The surface in question belongs to a DinB family protein from Exiguobacterium. The binder, a nanobody, covers an extended loop and the helices beside it, where aliphatic and aromatic side chains mix with acidic residues and histidines.

Target sequence: MPDKTNTLHLFSTYLEWLDSLIDIDEATWDTPLATGKWSMKAIILHMTNWDDYLMRETVPALQTGREVVFPEFDAFNQRAIDQVERGISSHDVLAEARSTRQTLIESIERRGTLSADAEATLFHILEEFIEHDRHHEHQIDTFLHRSGQEKPS

Starting nanobody: QVQLQESGGGLVQAGGSLRLSCAASGGLVKFYAMAWFRQAPGKAREFAAGIDWERGTTDYEDSVKGRFTISRDNAKNTMYLQMNSLKPEDTAVYYCAAGLGLIEEERFAEKYLAYWGKGTQVTVSS

All structures here are modeled, so every effect on binding is a prediction rather than a measurement. Residues are numbered sequentially along each chain, not by an antibody scheme.

At the start, the nanobody's first binding loop, CDR1, lies along target Val68 and Phe70. CDR2 faces target Glu72 and Asp74, and CDR3 covers the target helix bearing His124, Glu128 and His132. Each step edits the reference, meaning the best design so far, and its edits are carried forward only if they improve on it.

The first step combines Y32M in CDR1 with Y112K and Y115F in CDR3, giving a poorer predicted binder. Met32 loses the tyrosine's hydrogen bond to the backbone of target Phe70, and Phe115 lacks the hydroxyl that bonded to target His124. Lys112 forms a salt bridge with target Glu131, apparently too little to compensate.

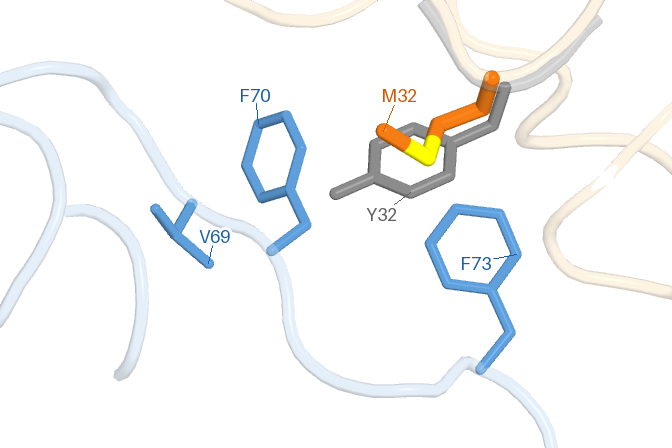
Y32M near target Val69, Phe70 and Phe73, with the old side chain gray, the new one orange and target residues blue. Each close-up shows one of several predicted models, with close polar atoms joined by dashes; the text goes by what most predictions agree on, which may be fewer bonds.

Next, V29I, D52N and E106D, one edit per loop, leave predicted binding about the same. Ile29 stays against target Thr121 while trading Val68 for Ile125, and neither Asn52 nor Asp106 holds a steady contact. The reference stands.

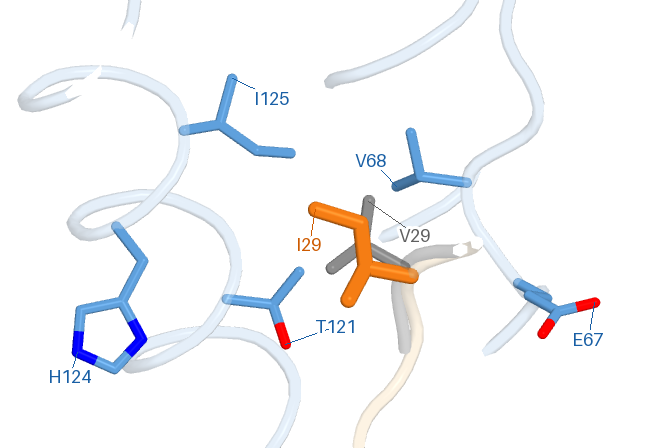
V29I among target Val68, Thr121 and Ile125.

Pairing V29R with Y32F brings a large predicted loss. Arg29 leaves target Val68 and Thr121 for Val69, and Phe32 cannot hydrogen bond to target Phe70. Binder Leu28 also loses its backbone bond to target Val68 and its contacts with Leu62 and Ala118, suggesting that CDR1 is unseated.

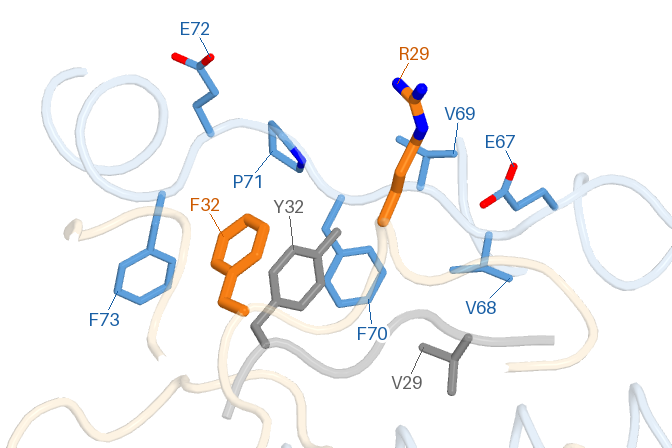
Y32F and V29R along target Glu67 through Phe73.

E54L in CDR2, with L100H and G101F in CDR3, is computed to be strongly unfavorable. The complex cannot be modeled reliably, so the new contacts are unknown. Binder Leu100 had nestled against target Phe70 and Ile125, a greasy spot that may suit histidine poorly.

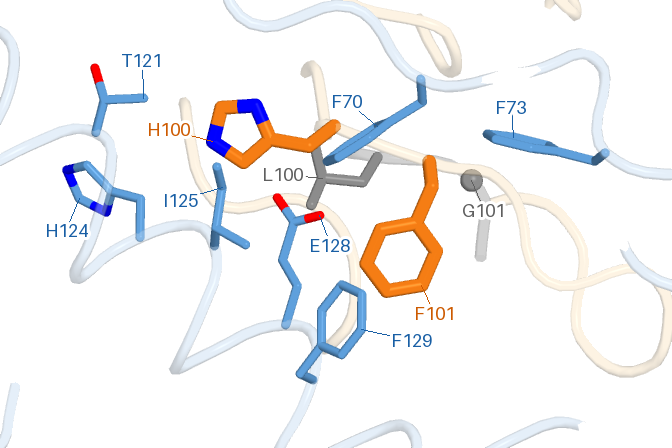
L100H and G101F with target Phe70, Phe73, Ile125 and Glu128.

G101F together with E54W is predicted to diminish binding. Trp54 rests on target Glu72, and Phe101 reaches target Trp50, Phe73 and Phe129, where glycine only grazed Phe73. However, binder Leu102 loses target Glu128 and Phe129, so the new ring may be displacing its neighbor.

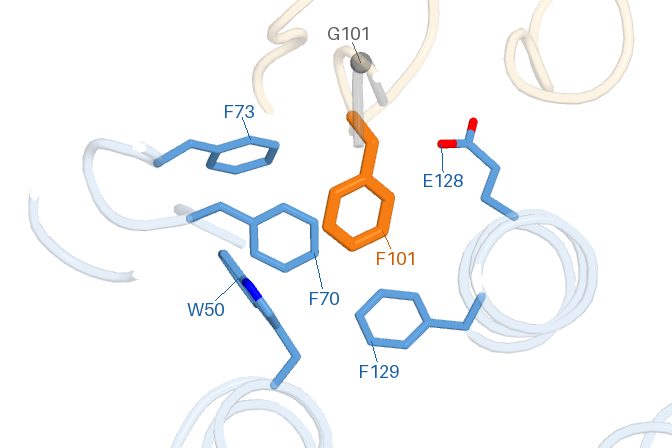
G101F beside target Trp50, Phe73 and Phe129.

Y32N and the CDR3 edit A114S yield a better predicted binder, which becomes the reference. Alanine simply leaned on target Glu128, whereas Ser114 hydrogen bonds to it through its hydroxyl and adds backbone bonds to both Glu128 and His124. This plausibly outweighs Asn32 giving up the bond to target Phe70, though the two edits are not tested apart.

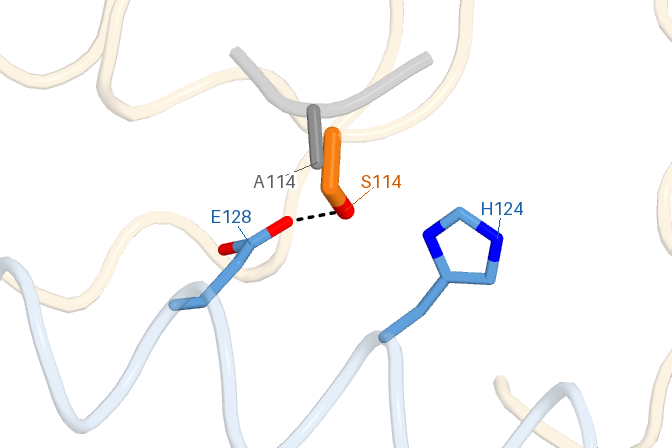
A114S with target His124 and Glu128.

With L28D, R55N and L102I, the design is far inferior by the score. Asp28 keeps the backbone bond to target Val68 but loses Leu62 and Ala118, nonpolar partners ill suited to a carboxylate. Asn55 has no steady contact, and Ile102 exchanges target Trp50 and Glu128 for Phe73, so the cost may be shared.

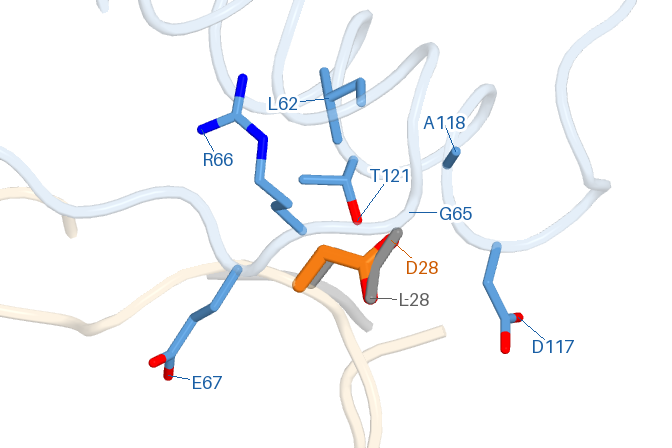
L28D near target Leu62, Asp117, Ala118 and Thr121.

Combining L28D with G99Y and I103Y in CDR3 produces a large predicted loss. No trustworthy pose emerges to explain it. Binder Gly99 had skimmed target Glu128 and Ile103 had lain against target His132 and His135, and tyrosines may be too bulky in those places.

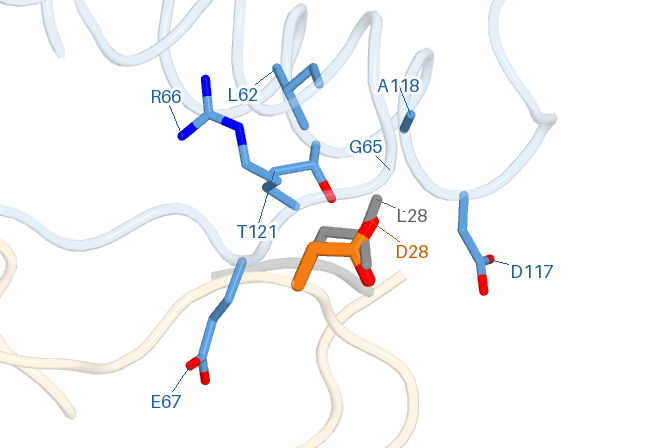
L28D with target Leu62, Glu67 and Asp117.

The next step, F31I with E54Q and I103V, is computed to be favorable, and all three edits enter the reference. Gln54 removes a negative charge beside target Glu72 and hydrogen bonds to the backbone of target Pro71 as well as Phe73. That is the likeliest explanation, since Ile31 has no steady contact and Val103 keeps both target histidines. Binder Lys30 also gains a backbone bond to target Val68.

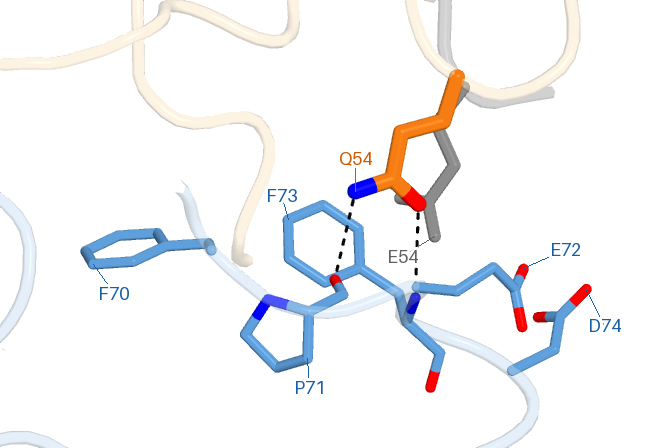
E54Q beside target Pro71, Glu72 and Phe73.

V29I, Q54E and S114A are predicted to diminish binding sharply. Glu54 falls out of steady contact, forfeiting the bonds to target Pro71 and Phe73, and Ala114 loses those to target Glu128. Ile29 adds a contact with target Phe70 and was part of a neutral step earlier, which points toward the two reversions.

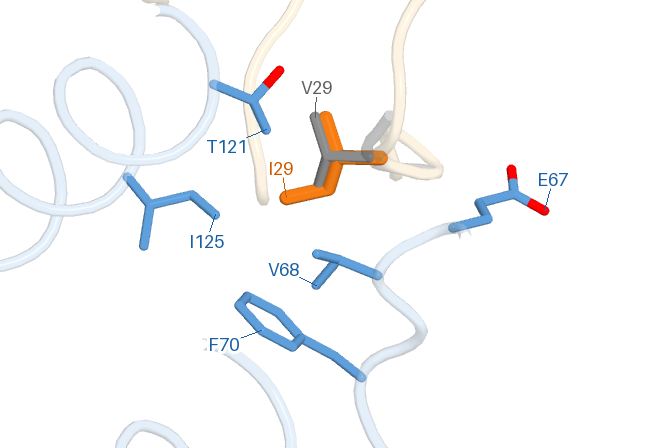
V29I among target Val68, Phe70, Thr121 and Ile125.

L28R plus E106R makes a poorer predicted binder. Arg28 retains leucine's partners, adding a salt bridge to target Asp117 and a bond to the backbone of target Gly65, while Arg106 only brushes target His135. These contacts do not explain the result, though partly burying a charge could be costly.

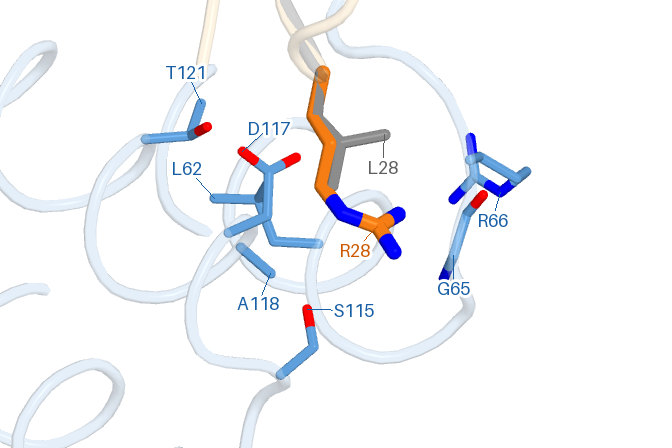
L28R with target Leu62, Gly65 and Asp117.

R55K in CDR2 and L113F in CDR3 are predicted to boost binding, and both are carried forward. Lys55 preserves arginine's salt bridge to target Asp74, and Phe113, like leucine, hardly reaches target Glu128. Nothing in the contacts accounts for the gain.

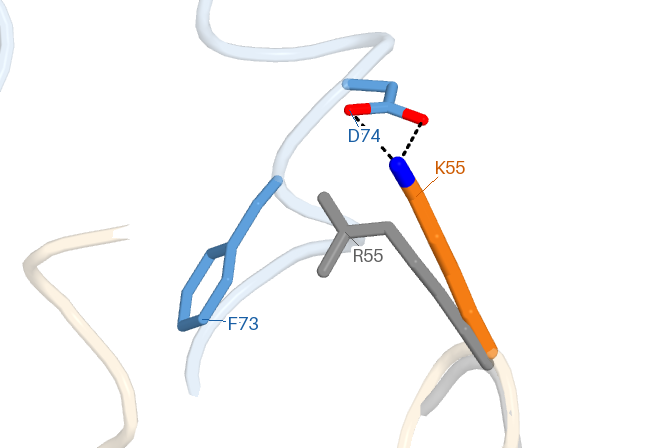
R55K near target Phe73 and Asp74.

A predicted loss follows from L28P and G99N. Pro28 keeps the backbone bond to target Val68 but no longer reaches Ala118, and Asn99 remains at the fringe of target Glu128. Adding a proline and removing a glycine both restrict the backbone, which may strain the loops.

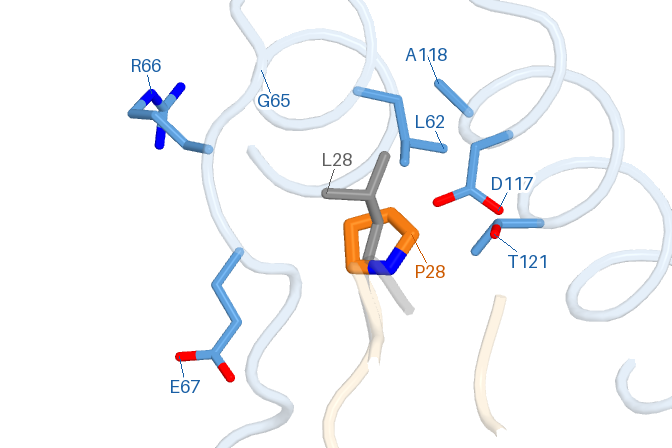
L28P beside target Leu62, Ala118 and Thr121.

Y112N with S114H is inferior by the score. The short Asn112 scarcely meets target Glu131, where the tyrosine had rested. His114 contacts target Glu127 and Glu128 but lacks serine's hydrogen bond, so both edits may loosen the hold on this helix.

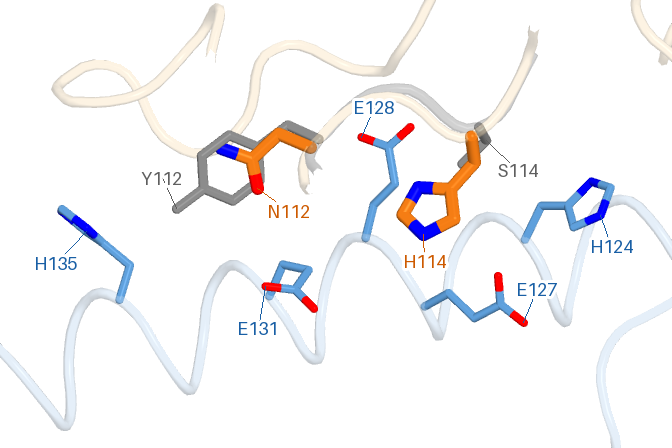
S114H and Y112N along target His124, Glu127, Glu128 and Glu131.

L102F and S114N are computed to be unfavorable. Phe102 keeps leucine's partners, adding target Phe70 and a backbone bond to Glu128. Asn114, however, retains only target His124, and losing the serine's bond to Glu128 may cost more than the ring supplies.

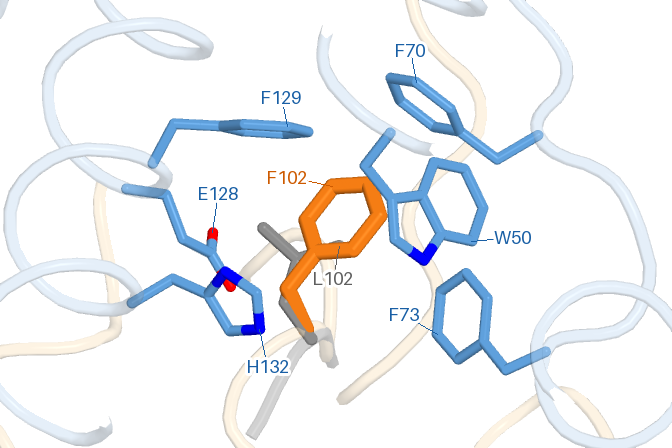
L102F among target Trp50, Phe70, Phe73 and Phe129.

Introducing L28E and V103T gives a poorer predicted binder. Glu28 hydrogen bonds to target Thr121 but loses Leu62 and sits near Asp117, where like charges should repel. Thr103, similar in shape to valine but more polar, keeps target His135 and lets go of His132.

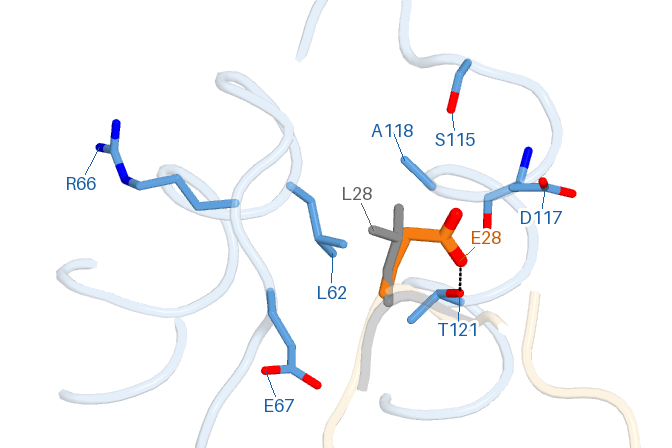
L28E near target Leu62, Asp117 and Thr121.

For F113D with S114T, the predicted loss is large. The nanobody's placement is too uncertain to read contacts from. Asp113 would bring a negative charge toward target Glu128, and threonine's extra methyl could disturb the hydrogen bond there, but both ideas are conjecture.

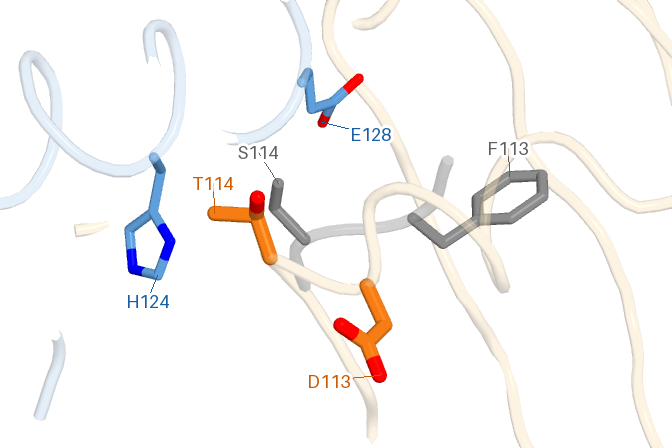
F113D and S114T, laid onto the earlier design's pose, with target His124 and Glu128.

N32M and Q54F are predicted to diminish binding. Met32 touches target Phe73 just as asparagine does. Phe54 lies against target Pro71 and Glu72, but its ring cannot replace glutamine's hydrogen bonds to the target backbone, the more probable source of the loss.

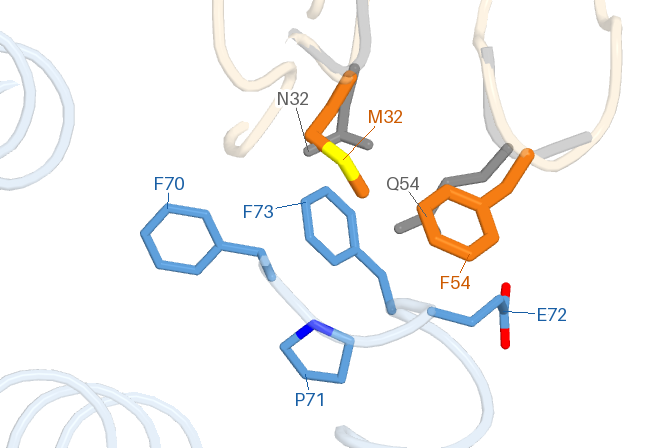
Q54F and N32M along target Phe70 through Phe73.

The best design overall is the reference established by R55K and L113F. It carries F31I, Y32N, E54Q, R55K, I103V, L113F and A114S, has a confidently modeled interface, and is a far better predicted binder than the starting nanobody.

Final sequence: QVQLQESGGGLVQAGGSLRLSCAASGGLVKINAMAWFRQAPGKAREFAAGIDWQKGTTDYEDSVKGRFTISRDNAKNTMYLQMNSLKPEDTAVYYCAAGLGLVEEERFAEKYFSYWGKGTQVTVSS

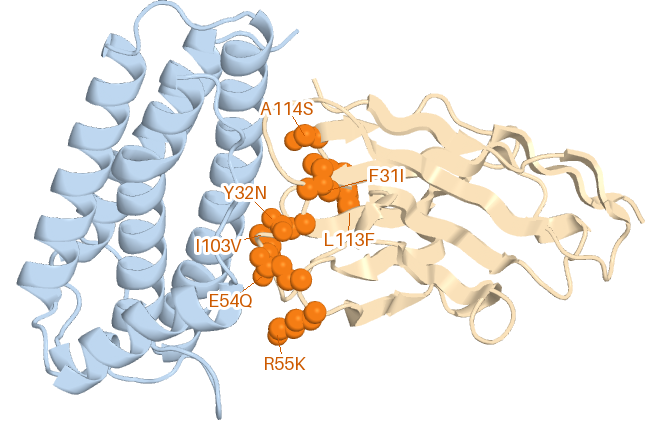
The final complex, with the target pale blue, the binder pale orange and side chains that differ from the start as orange spheres.

Because the edits come in groups, preferences at single positions are inferences. With that caveat, the predictions favor two nonpolar anchors of modest size. In CDR1, Leu28 and Val29 cover target Leu62, Val68, Ala118 and Thr121, secured by backbone bonds from binder residues 28 and 30 to Val68. In CDR3, Leu100 and Leu102 cover the target's aromatic cluster of Trp50, Phe70, Phe73 and Phe129, while Val103 meets target His132 and His135.

Around these anchors, the predictions favor well-placed polar groups: a neutral amide at binder position 54 for the backbone of target Pro71 and Phe73, a positive charge at 55 for target Asp74, a tyrosine at 112 against target Glu131, and a small hydroxyl at 114 for target Glu128. They disfavor designs with a charge at 28 or 29, an acid or a hydrophobic side chain at 54, larger residues in place of the glycines at 99 and 101, or any tested substitute for Ser114. Extra contacts alone are a poor guide on this surface, where the favored designs keep the aliphatic anchors and supply hydrogen bonds around them.